Researcher: The site on the arsenate-mycothiol transferase ArsC2, from unclassified Candidatus Heimdallarchaeota, mixes exposed hydrophobic side chains with acidic groups and open backbone. How can a helical minibinder cover the greasy parts while satisfying the polar ones?

The target sequence is MNKQQILFLCSHNSARSIMAEALTNHFLSDKFEAQSAGIEKTQVRSKTKIVLEELGINSSKLYSKHLNDFVQKEIDHVVTVCDFANEFCPTFPKAKNFHHWSFPDPSKFEGTDEEVENYYRKIRDEIKDKILSFGKNF

The starting binder is NNPKLSKKLKKQLREFKKEMQEYIKEMKKKIKEAGGDEEEVKELEKEMEEYMKKNTEKYSELLLKYMKNQ

Backbone model:
């Protein structure tokens, strides 16, 4: 059975797009195979891993990737999760569908360590709600 | 940090992206028109892949320069 191929994009592939990849693979693995990438390859942020681990998701296999690794691939859905990526990502010639779901950048939130972690958790839950809603159509 | 460079790079990025989109659209049309000619389709697909590899690398370098200037 062929799963739908979905690619999540943001600028740094360190928080939001990583969350979207991990949450999709965890909750919707019967329908989707998810990957993520960024305009710049960086590192997955520690708070991204922490809030995903709270849901039972193994974060050790998550890593930052450059979007150029995916430009030649056949992809059913390309989803930008930040406005910068939506404006500037290159053309994906083999992508079938394009979507844009804007989420705030949790790495820019200012507060105590606990307040910042709670904000990552909030963004994680917003992304989870969006992917579950999207997945109902499949 | 340089506003004039930022404006120039943004314009170059938009033009480059549009050029690549137009190329891909034209190549997809040629591939569809080639239809069942398997050898021609393979040649066109290879040409498009080589174009995209070269040009997405150039685009990404320009985009990184723009990001770092912000």

Modeller: All structures and outcomes here are model predictions, so experiments might show different effects on binding. Each mutant changes the binder and is compared with the working design, the best so far.

Researcher: What does leucine in place of Met67, on the binder's second helix, do?

Modeller: It is level by the score. Leucine keeps methionine's contacts with target Ile39 and Phe84 and adds Ser11 and His12, while binder Lys10 loses its salt bridge to target Glu87. Methionine stays.

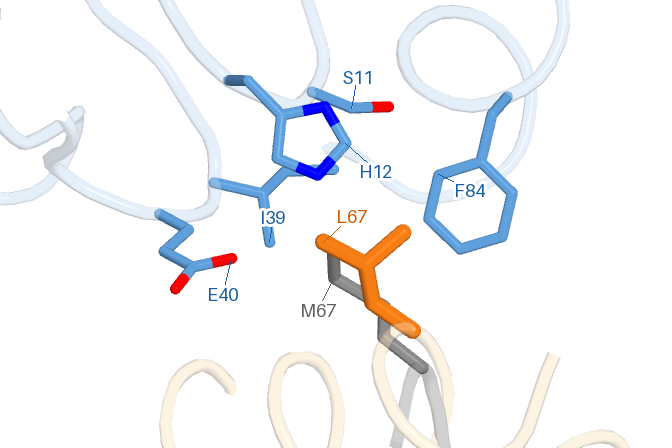
Leucine in place of Met67 near target Ser11, His12, Ile39 and Phe84, with the old side chain gray, the new orange and target residues blue. Dashes in these pictures mark polar contacts in a single prediction; the text follows the consensus of the predictions, so the two can differ.

Researcher: And tyrosine in place of Leu63, on the same helix?

Modeller: That is far inferior by the score. Leucine sits against target Ile39, Phe84 and Phe88, and the mutant has no reliably predicted binding position. The ring is probably too bulky there.

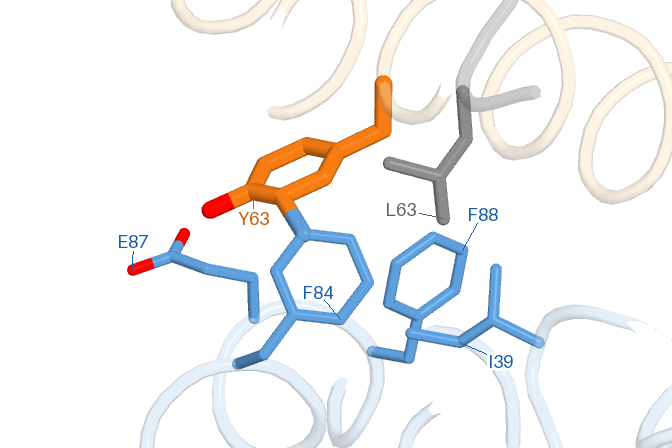
Tyrosine in place of Leu63, with target Ile39, Phe84 and Phe88.

Researcher: On the first helix, what about asparagine in place of Lys17?

Modeller: The score is essentially unchanged, so lysine remains. It hydrogen-bonds to the backbone of target Glu87 and Cys89, whereas asparagine bonds to Cys89 and Thr91. The charge seems dispensable.

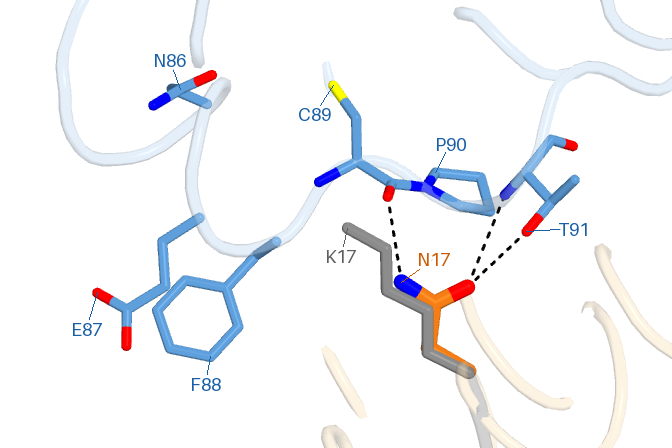
Asparagine in place of Lys17, with target Glu87, Cys89 and Thr91.

Researcher: Take tyrosine in place of Thr56 with methionine in place of Tyr59, both on the second helix.

Modeller: By the score, the pair is far inferior. Threonine touches target Val71, and the new tyrosine also reaches Asn68, Pro90 and Thr91. Methionine still meets target Phe88 and Pro90 but lacks Tyr59's hydrogen bond to the Phe88 backbone. That loss may matter, though neither change is isolated.

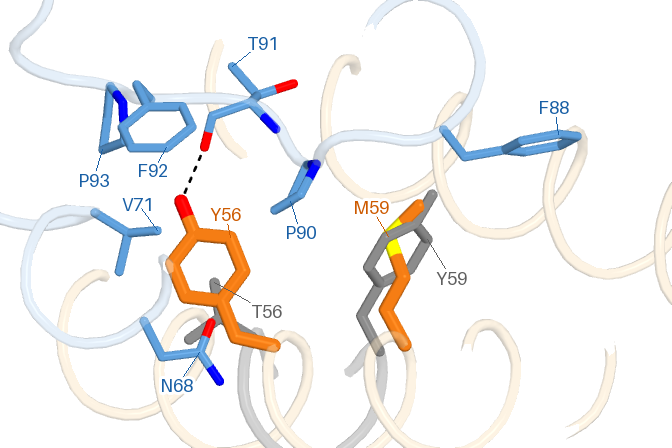
Tyrosine in place of Thr56 and methionine in place of Tyr59, with target Val71, Phe88, Pro90 and Thr91.

Researcher: How about lysine in place of Ser60 and glutamate in place of Lys68, further along?

Modeller: This mutant is far inferior by the score. Serine's hydrogen bond to target Asn68 gives way to simple packing, and binder position 68 has no lasting contact either way. The lost bond or the reversed charge could be responsible.

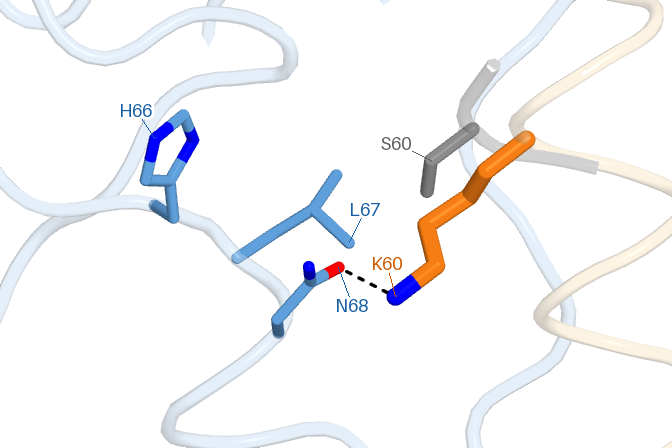
Lysine in place of Ser60, with target His66, Leu67 and Asn68.

Researcher: What follows from methionine in place of Leu64, also on that helix?

Modeller: It ties by the score. Both side chains rest against target Glu40, apparently offering similar cover, and leucine is kept.

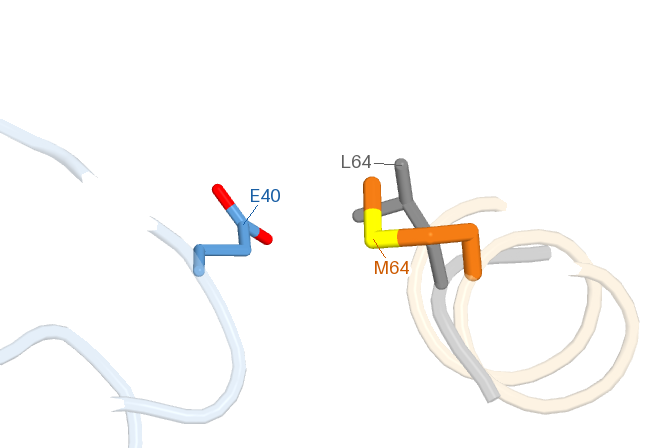
Methionine in place of Leu64, with target Glu40.

Researcher: And serine in place of Lys17 together with valine in place of Thr56?

Modeller: Together they are far inferior by the score. Serine loses lysine's backbone bonds and only grazes target Thr91. Valine keeps target Val71 and adds Leu67, but binder Ser60 loses its bond to target Asn68. The blame cannot be divided.

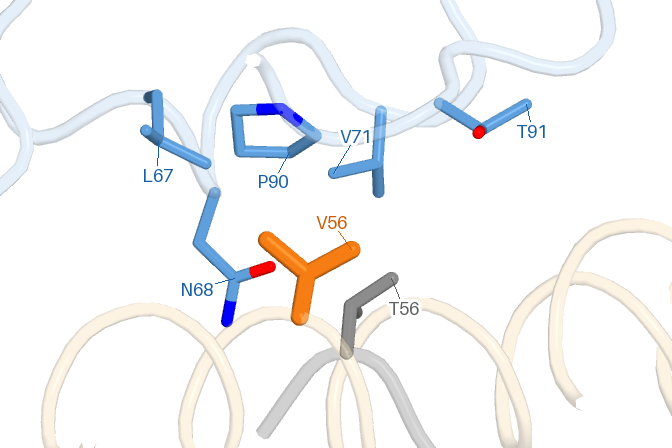
Valine in place of Thr56, with target Leu67, Asn68 and Val71.

Researcher: Consider lysine in place of Glu49, earlier in the second helix.

Modeller: The score hardly moves, and glutamate stays. Either residue lies against target Gln72, with a hydrogen bond involving backbone, which may explain the indifference to charge.

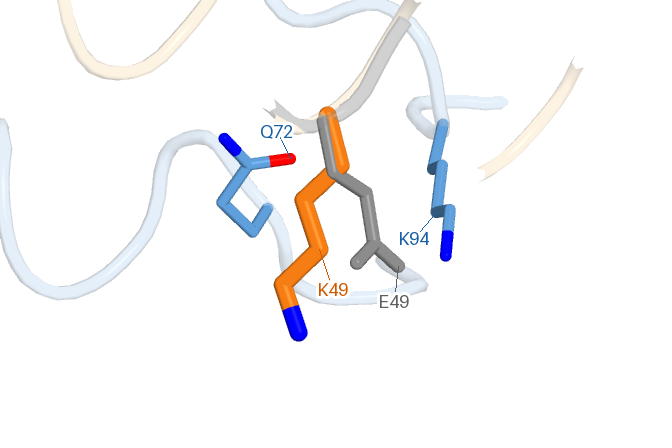
Lysine in place of Glu49, with target Gln72 and Lys94.

Researcher: Near the binder's C-terminus, what of leucine in place of Tyr66 and histidine in place of Lys68?

Modeller: This mutant is superior by the score and becomes the working design. Leucine keeps tyrosine's contacts with target Phe84 and Phe88, while histidine hydrogen-bonds to target Glu40, where lysine had no stable partner. Binder Leu64 also gains target Ile39. Either change, or both, could supply the benefit.

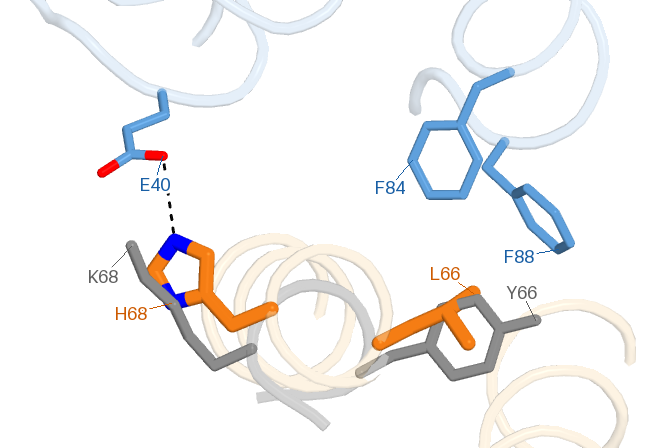
Leucine in place of Tyr66 and histidine in place of Lys68, with target Glu40, Phe84 and Phe88.

Researcher: From there, what does phenylalanine in place of Met67 give?

Modeller: An inferior result by the score. Methionine now spans target Ser11, His12, Ile39, Glu40 and Phe84, and the ring keeps all but Ile39. An aliphatic chain probably fits this uneven surface better.

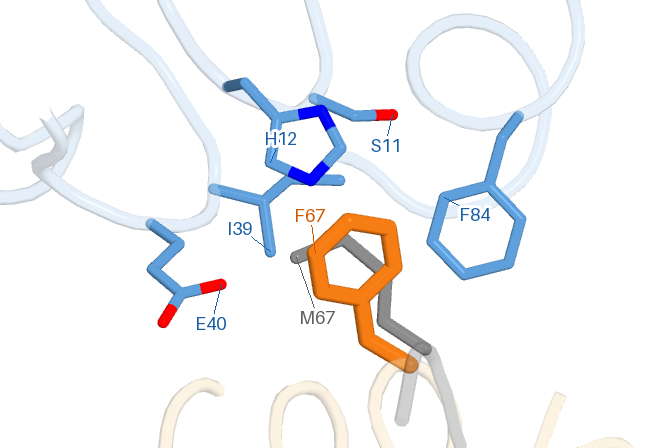
Phenylalanine in place of Met67, with target Ser11, His12, Ile39, Glu40 and Phe84.

Researcher: What about histidine in place of Lys10, on the first helix, plus methionine in place of Leu64?

Modeller: The combination is inferior by the score. Histidine touches target Phe88 as lysine does, while methionine keeps target Glu40 but loses Ile39. Methionine was neutral before leucine gained that contact, so either change could be costly now.

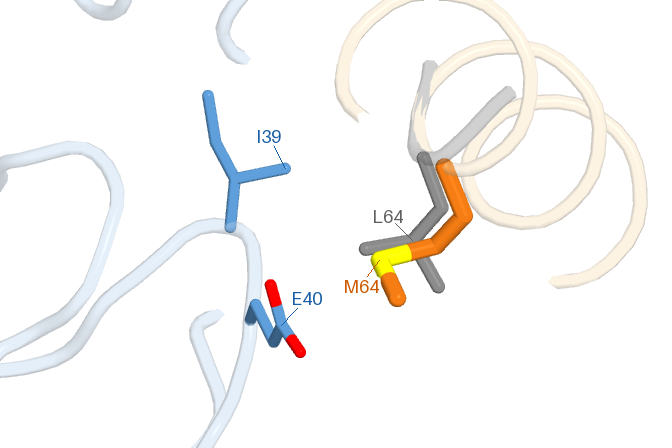
Methionine in place of Leu64, with target Ile39 and Glu40.

Researcher: And aspartate in place of Glu49?

Modeller: It is comparable by the score and is not adopted. Aspartate keeps the backbone hydrogen bond with target Gln72 and trades packing there for a salt bridge to target Lys94, with no evident net gain.

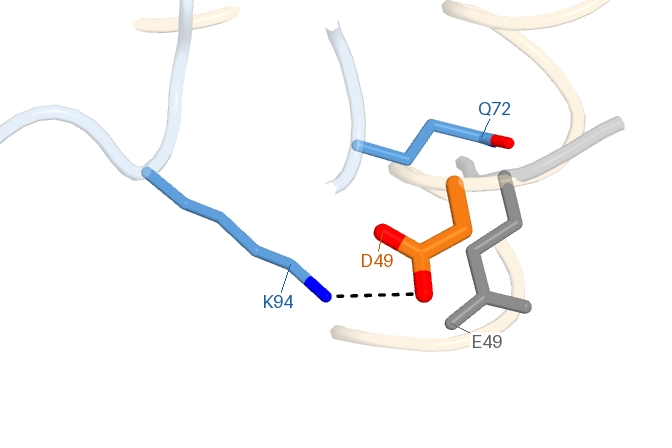
Aspartate in place of Glu49, with target Gln72 and Lys94.

Researcher: How does glutamate in place of Leu66 fare?

Modeller: By the score it is inferior. Leucine covers target Phe84 and Phe88, but glutamate reaches only Phe84. A carboxylate likely makes poor cover for aromatic rings.

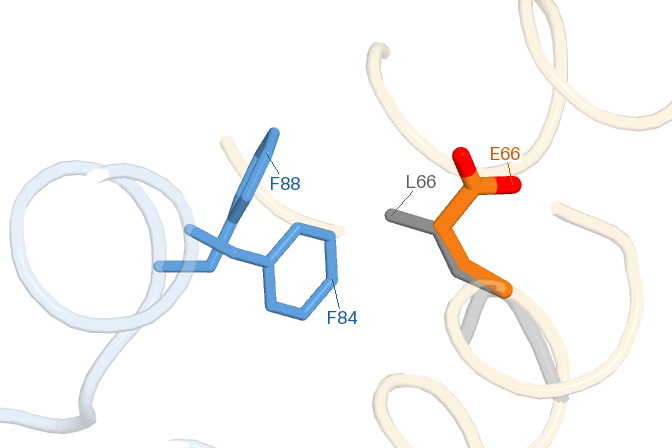
Glutamate in place of Leu66, with target Phe84 and Phe88.

Researcher: What about glutamate in place of Met52, on the second helix?

Modeller: That mutant is inferior by the score. Both residues touch target Pro93, so the contacts alone don't explain it. Shielding a charge from water against proline's nonpolar ring may be the cost.

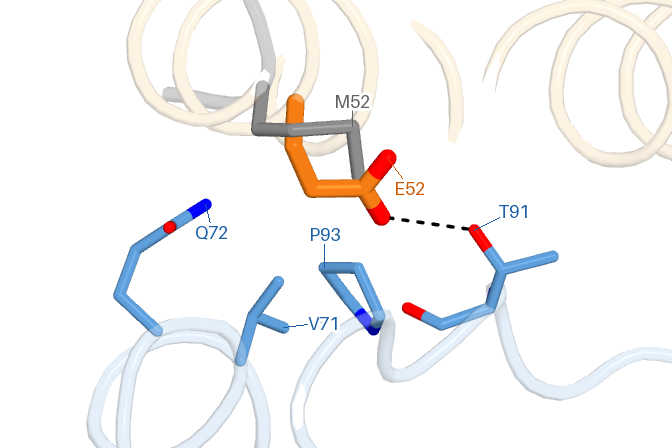
Glutamate in place of Met52, with target Val71, Thr91 and Pro93.

Researcher: And methionine in place of Lys17?

Modeller: The two are about equal by the score, and lysine stays. Packing against target Pro90 replaces the hydrogen bond to the Cys89 backbone, suggesting that either kind of contact serves.

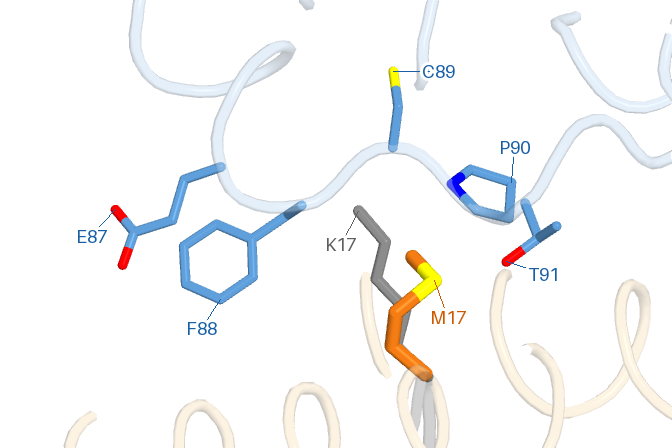
Methionine in place of Lys17, with target Cys89 and Pro90.

Researcher: Take tryptophan in place of Glu57 and asparagine in place of His68, both on the second helix.

Modeller: They are jointly inferior by the score. Tryptophan, like glutamate, only brushes target Asn68, while the binder's new asparagine loses histidine's bond to target Glu40. That loss is a plausible cause, though it is not isolated.

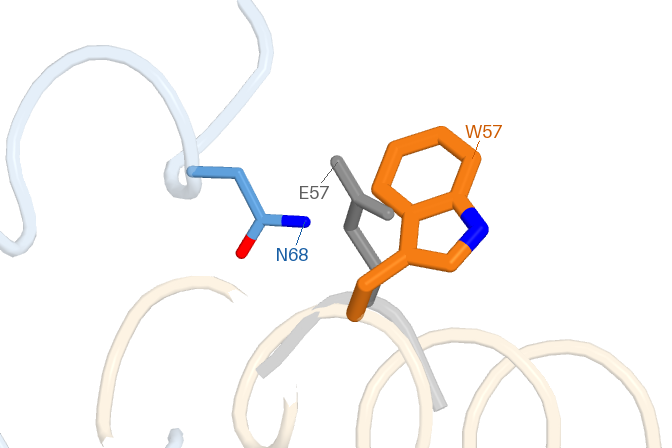
Tryptophan in place of Glu57, with target Asn68.

Researcher: What about methionine in place of Lys28, on the first helix, with isoleucine in place of Tyr59?

Modeller: The result is far inferior by the score. Methionine cannot make lysine's hydrogen bond to the backbone of target Pro93. Isoleucine keeps target Pro90 but loses both the packing and the bond with Phe88. Either loss could matter.

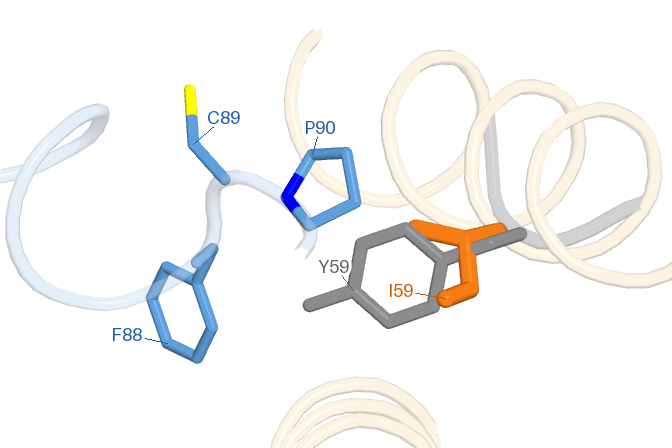
Isoleucine in place of Tyr59, with target Phe88, Cys89 and Pro90.

Researcher: And alanine in place of Leu63?

Modeller: Superior by the score, it joins the working design. Alanine only skims target Ile39, Phe84 and Phe88, where leucine was packed, yet binder Tyr59 gains target Cys89 and binder Thr56 gains target Val71. Less bulk may let the helix settle better, which would also fit tyrosine's poor showing here.

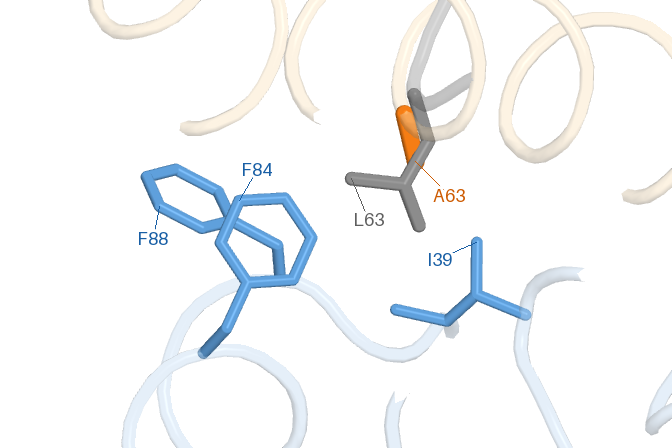
Alanine in place of Leu63, with target Ile39, Phe84 and Phe88.

Researcher: What does serine in place of Thr56 do?

Modeller: It makes no real difference by the score, so threonine remains. Serine keeps target Val71 but loses Pro90, while binder Met52 picks up Val71, perhaps compensating for the missing methyl group.

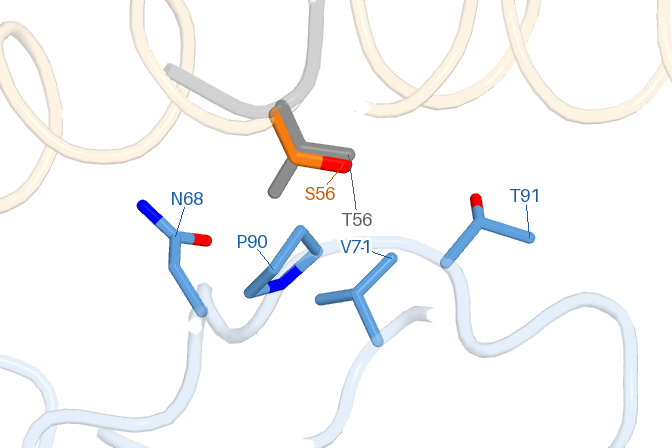
Serine in place of Thr56, with target Val71 and Pro90.

Researcher: Which design is best overall, and what does this target want?

Modeller: The best carries Ala63, Leu66 and His68. It is far superior to the start by the score, with a confidently predicted interface.

Its sequence is NNPKLSKKLKKQLREFKKEMQEYIKEMKKKIKEAGGDEEEVKELEKEMEEYMKKNTEKYSELALKLMHNQ

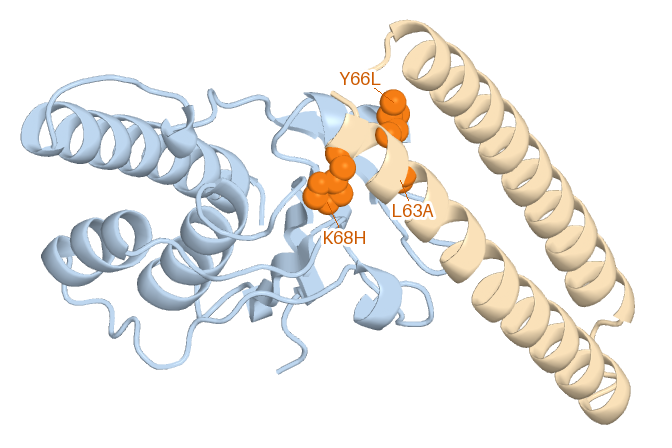
The final complex, with the target pale blue, the binder pale orange and side chains that differ from the start as orange spheres.

Modeller: The predictions favor nonpolar cover that fits without crowding. On the binder, that means a small residue at 63, leucine at 66 over target Phe84 and Phe88, an aliphatic chain at 67 by target Ile39, and methionine at 52 against target Pro93.

They also favor keeping the hydrogen bonds from binder Tyr59, Lys28, Ser60 and His68 to target Phe88, Pro93, Asn68 and Glu40, respectively, although that evidence comes from paired changes. Binder position 49 tolerates either charge, 17 accepts asparagine or methionine, and 56 is best left as threonine or serine. The things to avoid are aromatic rings at 63 and 67 and acidic side chains at 52 and 66.